# A helical minibinder against a Rhizophagus SAM domain-containing protein

The target, a SAM domain-containing protein from Rhizophagus: MSSSSTLADKVKEYETESLIKFLQKDPKLKHIEVGDGFFMRLEEEKITGDSFLKLTGWEFKKYGMTLGQALDLEEYIKRLGSVLVVNLEKCYV

The starting minibinder, 73 residues long: DEKLEEILQKALDKAIDNGNISSIIALIAIVENIKAKMGEGEKKLLGFTRDDIKFFLAKAKIAIKRIKKKLKQ

Co-folded model of the target and the binder:
């Protein structure tokens, strides 16, 4: 079955460790400048990729994010659902 | 078993998802009323801190601007 999926669909499958590694490498998240405390909080709370996608600015504010960071994180999560991931390997056979 | 704060937060998120500006404006009015009723030195009212109120209002106002922008497209 050849279908498009979003980056959010990939992130949903991440365990906490993989989620944090993904987030640390994403340049779009680097611009938000969330700091190391943010990732420590995700690990302490055992936030999986699926759980992360359900977080809102309300939770990020409780994690110690500023207002701007929290709103930017909401937008970041929405954008993950807008990024298509094309599976090119299904083009053969 | 939900607190009023959580109810209003969920209502705002739902109104934003639906693009329902009238609902967002009504929620702003409710939260502005809570803000006006907070006494000097009071840290919480109805589950809201002053910081929670600030965040709620900013989120709601930004959402209205974005919904109006989409309506012009």
């Amino acid at each position: 079955m050849s279908s498009s999926s979003t980056l959010a669909d990939k992130v949903k499958e991440y365990e906490t460790e993989s989620l944090i590694k993904f987030l640390q490498k994403d340049p779009k998240l680097k611009h938000i400048e969330v700091g190391d405390g943010f990732f420590m909080r995700l690990e302490e709370e055992k936030i999986t990729g699926d759980s992360f996608l359900k977080l809102t600015g309300w939770e990020f504010k409780k994690y110690g994010m500023t207002l701007g960071q929290a709103l930017d994180l909401e937008e970041y999560i929405k954008r993950l659902g807008s990024v298509l991931v094309v599976n090119l390997e299904k083009c053969y056979v | 078993d939900e607190k009023l704060e959580e109810i209003l937060q969920k209502a705002l998120d739902k109104a934003i998802d639906n693009g329902n500006i009238s609902s967002i404006i009504a929620l702003i009015a409710i939260v502005e009323n809570i803000k006006a009723k907070m006494g000097e030195g009071e840290k919480k009212l109805l589950g809201f801190t002053r910081d929670d109120i600030k965040f709620f209002l900013a989120k709601a106002k930004i959402a209205i601007k974005r919904i109006k922008k989409k309506l012009k497209q």

Every structure and binding effect described here is computed, and none is measured.

## The site around target Trp58

The target presents a tryptophan, Trp58, beside a hydrophobic patch formed by Gly57, Leu67, Ala70 and Leu71. Its charged residues Lys61, Lys62 and Glu74 border this surface. In the starting model, binder helix 1 meets the tryptophan, while helix 3 covers both tryptophan and patch and forms salt bridges at their edges.

Each round makes several substitutions in the baseline, the best binder so far. Substitutions always refer to the binder.

## Helices 1 and 3 against the tryptophan

Round 1 makes Q9L, D13N, F56S and K59S. All the original residues touch target Trp58, Asp13 through a hydrogen bond, and binder Lys59 also rests on target Leu71 and pairs with Glu74. The predicted consequence is weakened binding, and the baseline stays. The variant has no reliable placement, but the small serines plausibly give up both packing and charge pairing.

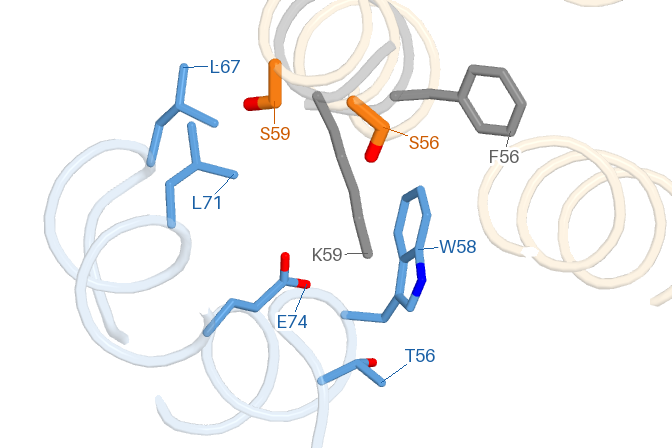
K59S and F56S overlaid on the baseline pose near target Trp58, Leu71 and Glu74, with old side chains gray, new ones orange and target residues blue. Dashes in these pictures mark polar contacts in a single prediction; the text goes by what most predictions agree on, which may be fewer bonds.

Round 2 combines L12I, D13N, F55Y and I62L. Binder Leu12 and Asp13 meet target Trp58, Phe55 lies across target Gly57, Trp58, Leu67 and Ala70, and Ile62 grazes target Leu71. What these substitutions produce is weaker predicted binding, so they are dropped. Each is chemically modest, and without a dependable pose the cause is unclear.

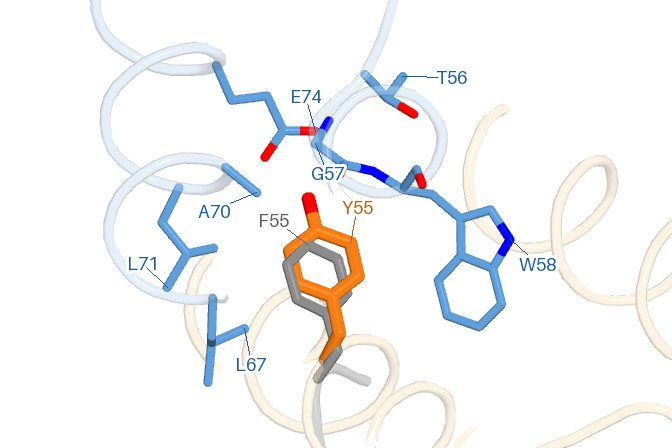
F55Y among target Gly57, Trp58, Leu67 and Ala70.

Round 3 introduces Q9E, L12V and A63K. Binder Gln9 and Leu12 lean on target Trp58, while Ala63 has no consistent partner. Per the model, the set probably impairs recognition of the target, and it is not kept. No clear arrangement emerges to show why.

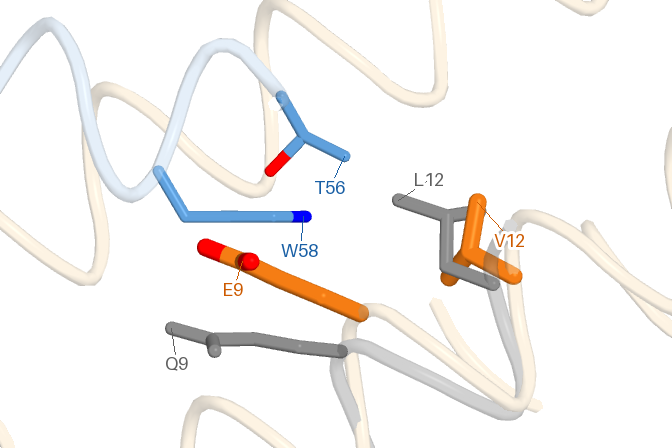
Q9E and L12V overlaid on the baseline pose beside target Thr56 and Trp58.

## Binder position 55 and the hydrophobic patch

Round 4 makes F55I, A58W and K59F. Binder Phe55 covers the patch, Ala58 touches target Leu67, and Lys59 pairs with target Glu74. Swapping these in is expected to leave a weaker binder, so the baseline holds. The new contacts are uncertain, though a tryptophan may be hard to accommodate where an alanine already touches the target.

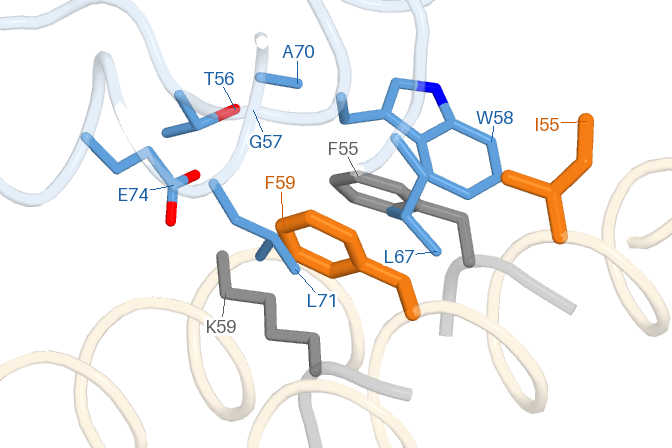
K59F and F55I facing target Trp58, Leu67, Leu71 and Glu74.

Round 5 tries F55K, F56L, A58F and R66K. Both binder phenylalanines contact target Trp58, Ala58 meets target Leu67, and Arg66 makes no lasting contact. Upon these substitutions, the complex is predicted to form less readily, and they are discarded. The pose is unresolved, but burying a lysine's charge on the patch would probably be costly.

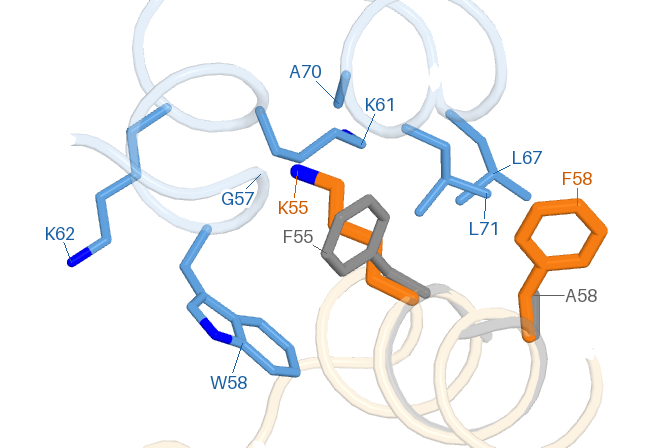
F55K and A58F overlaid on the baseline pose near target Trp58, Lys61 and Leu67.

Round 6 brings L12I, D51E, F55L and I62L. Binder Leu12 touches target Trp58, Asp51 pairs with target Lys61, Phe55 covers the patch, and Ile62 brushes its edge. The computed consequence is weakened binding, leaving the baseline unchanged. No firm contacts can be assigned, though leucine may be a poor replacement for the broad ring at position 55.

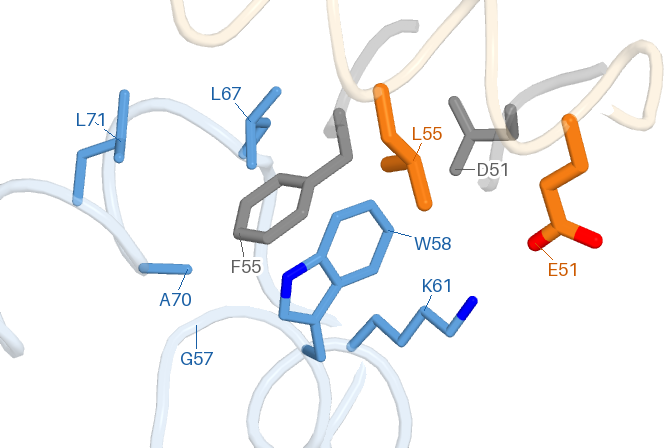
F55L and D51E beside target Trp58, Lys61 and Leu67.

Round 7 makes F55G, F56Y and K59E, replacing binder residues that all contact target Trp58 and together span the patch to Glu74. What this produces in the model is weaker binding, and the set is dropped. No trustworthy pose results. Glycine removes the ring altogether and tends to destabilize helices, and the new glutamate could repel target Glu74.

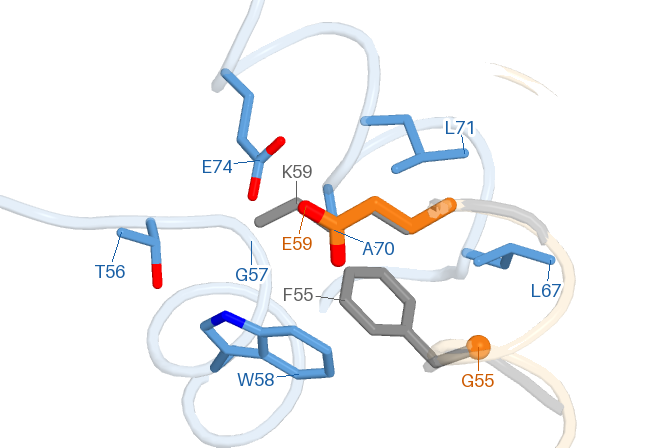
F55G and K59E overlaid on the baseline pose near target Trp58, Leu67 and Glu74.

Round 8 combines F55L, F56Y, A58T and K59M, altering the same positions along with binder Ala58, which rests on target Leu67. Per the model, recognition probably suffers, so the baseline remains. The geometry is uncertain, but losing both the ring at 55 and the salt bridge at 59 may contribute.

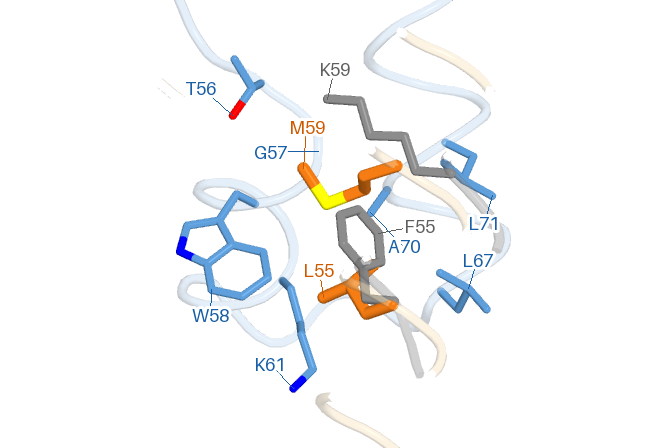
F55L and K59M against target Trp58, Leu67 and Leu71.

Round 9 introduces Q9L, F55K and F56M. Each original side chain lies against target Trp58, with binder Phe55 extending over the patch. Swapping them in is predicted to give a weaker binder, and none is retained. No settled pose is available, and a charge on the hydrophobic patch is again a reasonable suspect.

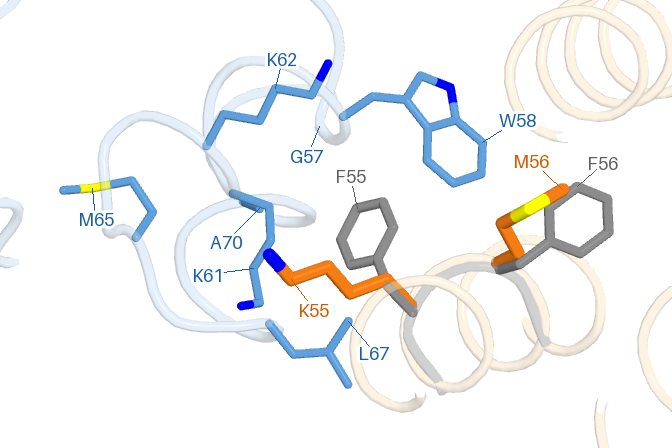
F55K and F56M overlaid on the baseline pose near target Trp58, Lys61 and Leu67.

## Binder position 59 and target Glu74

Round 10 makes D13E, F56Y and K59A. Binder Asp13 hydrogen-bonds to target Trp58, Phe56 presses against that ring, and Lys59 reaches across it to target Leu71 and Glu74. Upon these changes, the modelled complex forms less readily, and the baseline stands. Its contacts are undefined, but alanine would probably leave target Glu74 without a partner.

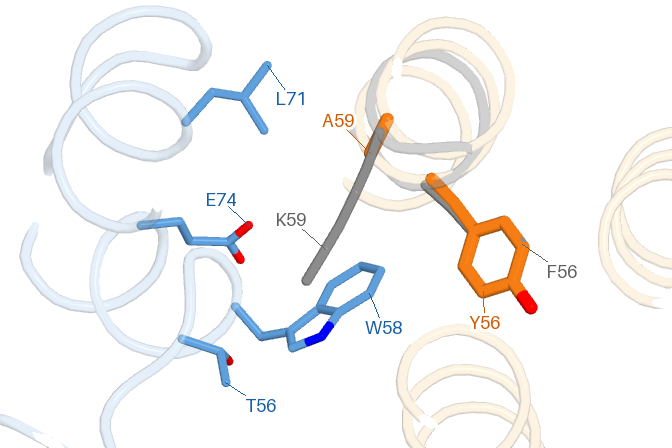
K59A and F56Y overlaid on the baseline pose beside target Trp58, Leu71 and Glu74.

Round 11 tries D1S, E5N, Q9R and K59Y. Binder Asp1 and Glu5 have no regular contacts, Gln9 touches target Trp58, and Lys59 pairs with target Glu74. The predicted consequence is weakened binding, so the set is discarded. There is no reliable pose, though a more positive binder N-terminal region might suit the target's lysines poorly.

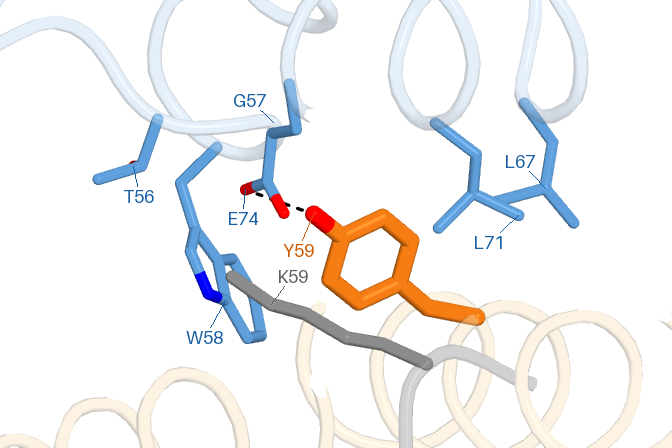
K59Y near target Gly57, Trp58, Leu71 and Glu74.

Round 12 brings D13A, F55M, F56W and K59R. All the outgoing residues touch target Trp58, with binder Phe55 also on the patch and Lys59 at target Glu74. What they produce is weaker computed binding, and the baseline is kept. Arginine preserves the charge, so the lost hydrogen bond or altered packing may matter more, although no clear pose confirms this.

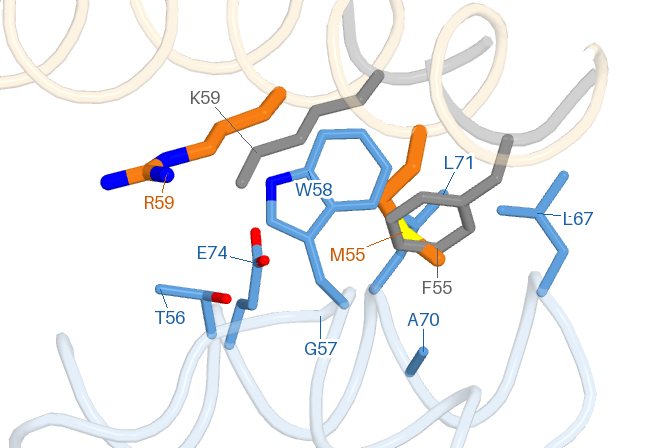
F55M and K59R facing target Trp58, Leu67 and Glu74.

Round 13 combines D13E, F56L and K59E, replacing neighbors of target Trp58 that include the lysine paired with target Glu74. Per the model, this probably impairs recognition, and nothing carries forward. The placement is uncertain, but as in round 7, an acid facing an acid is a likely liability.

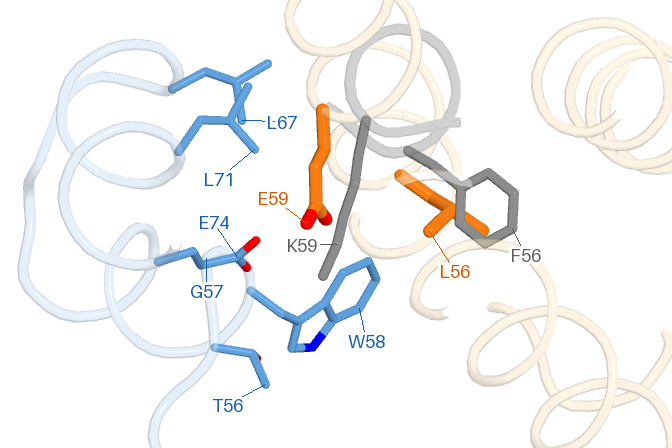
K59E and F56L beside target Trp58, Leu71 and Glu74.

## Along the face of helix 3

Round 14 makes Q9V, D51E and K59F. Binder Gln9 rests on target Trp58, while Asp51 and Lys59 form salt bridges to target Lys61 and Glu74, respectively. Swapping these in is expected to leave a weaker binder, so the starting design remains the baseline. No dependable contacts emerge, though phenylalanine's lack of a polar group for target Glu74 may count against it.

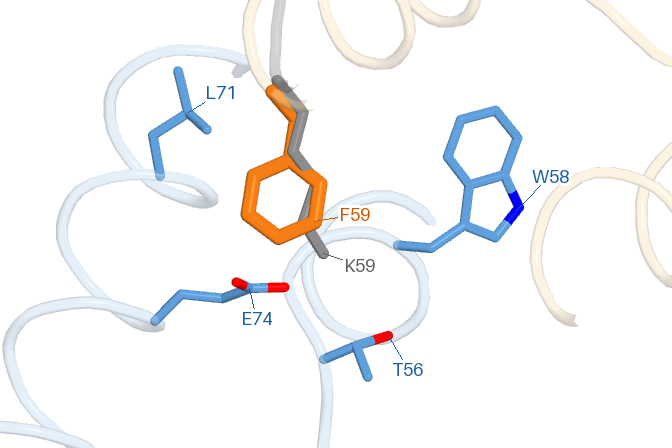
K59F near target Trp58, Leu71 and Glu74.

Round 15 introduces F55Y, F56L and R66K. Binder Phe55 covers the patch, both phenylalanines touch target Trp58, and Arg66 has no stable partner. Upon these substitutions, the complex is predicted to form more readily, and the variant becomes the baseline.

Binder Tyr55 contacts target Gly57, Trp58, Lys61, Leu67 and Leu71 and hydrogen-bonds to the Trp58 backbone. Binder Leu56 stays against the tryptophan, and Lys66 remains unengaged. Binder Glu5, Glu6 and Asp52 gain contact with the tryptophan as Leu12, Asp13 and Lys59 lose it. Each substitution has already appeared in a losing set, so context seems to matter: perhaps the smaller leucine lets the tyrosine settle.

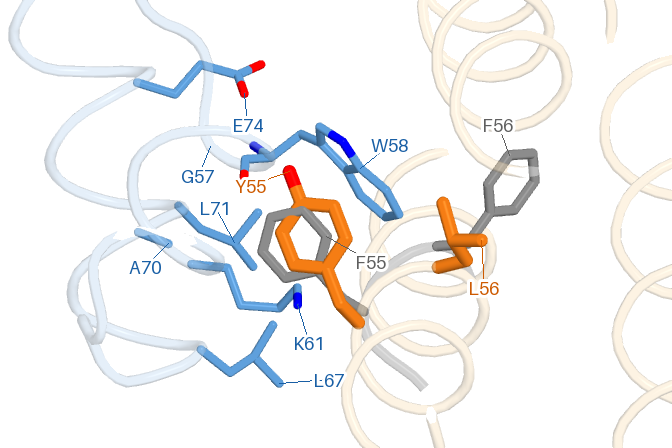
F55Y and F56L among target Gly57, Trp58, Lys61 and Leu67.

Round 16 tries Y55F, K59Y, A63K and K66D. Binder Tyr55 holds the backbone hydrogen bond to target Trp58, Lys59 meets target Leu71 and Glu74, and Ala63 and Lys66 lack steady partners. The predicted consequence is strengthened binding, and the whole set enters the baseline.

The pose shifts, with binder Phe55 back on the patch. Binder Tyr59 lies against target Gly57, Leu67, Leu71 and Glu74, hydrogen-bonding to Glu74 and the Gly57 backbone. Binder Lys63 takes over the salt bridge to target Glu74, while Asp66 finds no regular contact.

Elsewhere, binder Glu5 replaces Asp52 as the partner of target Lys62, and binder Glu6 loses its hydrogen bond to the tryptophan. Binder Asp13 leaves the like charge of target Glu74 and bonds to target Thr56. One interpretation is that tyrosine supplies broad packing while the new lysine preserves charge pairing, which could explain why neither rescues its set in round 3 or 11.

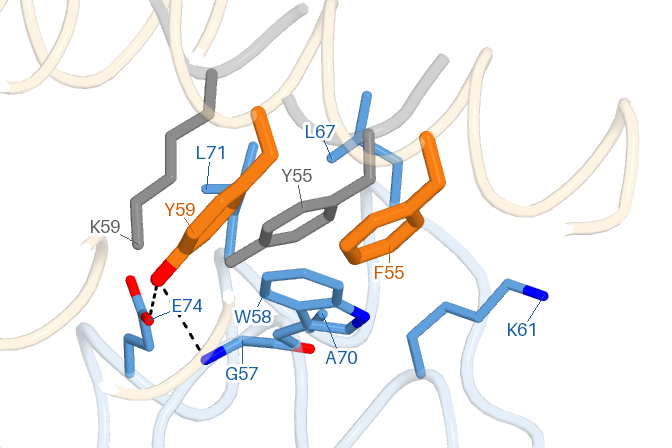
Y55F and K59Y against target Gly57, Trp58, Leu67, Leu71 and Glu74.

## Helix 1 and target Lys62

Round 17 makes Q9E, L12V and D17L. In this baseline, binder Gln9 touches target Trp58 and hydrogen-bonds to target Glu59 and Lys62, while binder Leu12 and Asp17 make no consistent contact. What the substitutions produce is tighter predicted binding, and they carry forward.

Binder Glu9 hydrogen-bonds to target Trp58 and forms a salt bridge with Lys62. Binder Val12 and Ile16 now reach the tryptophan, Ile16 also meets target Thr56, and Leu17 has no steady partner. Binder Glu5 and Asp13 give up their links to target Lys62 and Thr56. A carboxylate plausibly suits a spot between an indole NH and a lysine. Since Q9E and L12V also appear in round 3, any benefit may depend on the shifted pose or on D17L.

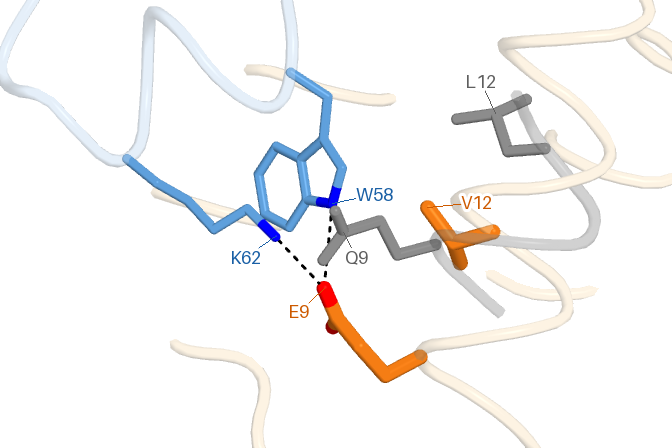
Q9E and L12V beside target Trp58 and Lys62, with the previous binder overlaid on the new pose.

Round 18 combines D13S, G41A and R50K. Binder Asp13 only skims target Trp58 and Lys62, and neither Gly41, in a binder loop, nor Arg50, in helix 3, regularly touches the target. Per the model, the set probably impairs recognition severely, and the baseline is retained. No reliable pose remains, and the old contacts do not explain so large a loss. An effect on the binder's own fold, perhaps through the loop glycine, is possible.

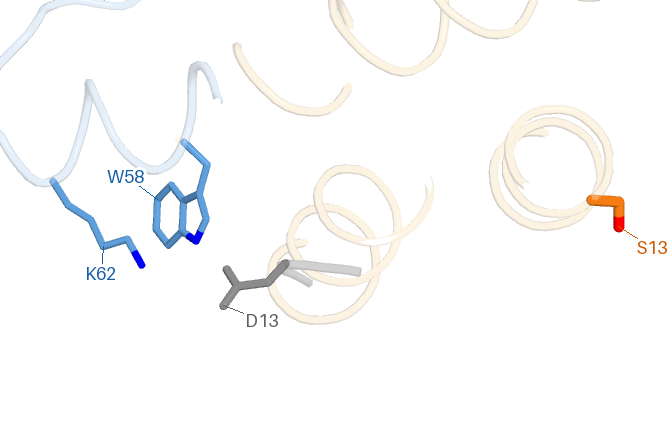
D13S overlaid on the baseline pose near target Trp58 and Lys62.

## The interface as a whole

The best design comes from round 17 and is predicted to bind far better than the start, with a confidently modelled interface. It carries Q9E, L12V, D17L, F56L, K59Y, A63K and R66D.

Its sequence: DEKLEEILEKAVDKAILNGNISSIIALIAIVENIKAKMGEGEKKLLGFTRDDIKFLLAYAKIKIKDIKKKLKQ

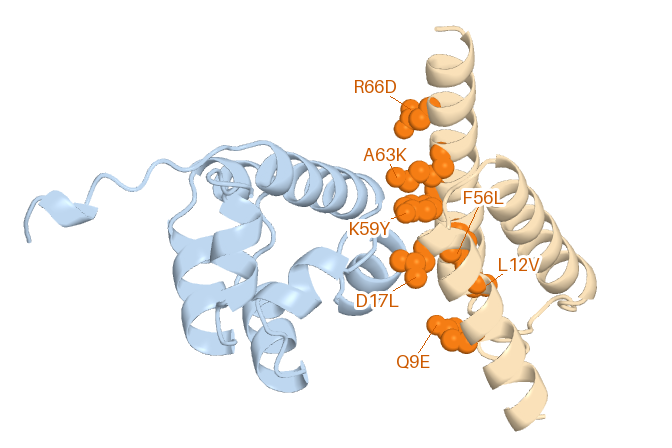
The whole final complex, with the target pale blue, the binder pale orange and side chains that differ from the start as orange spheres.

The predictions favor a binder that surrounds target Trp58 and covers the adjoining patch. Binder Val12, Ile16, Phe48 and Leu56 supply hydrophobic contacts to the tryptophan, an aromatic ring at 55 spans tryptophan and patch, and Tyr59 and Ile62 cover target Leu67 and Leu71. At the rim, they favor complementary polar groups: binder Glu9 for target Lys62, binder Asp51 and Asp52 for target Lys61, and binder Lys63 with the Tyr59 hydroxyl for target Glu74. Binder Lys70 remains close to target Lys78, a possible repulsion that no round tests.

The predictions disfavor sets with a nonaromatic residue at binder position 55, a bulky ring at 58, an acid at 59, or no positive partner for target Glu74. Because no substitution is tested alone, these preferences apply to combinations, and the favored one is a hydrophobic center with matched charges on either side.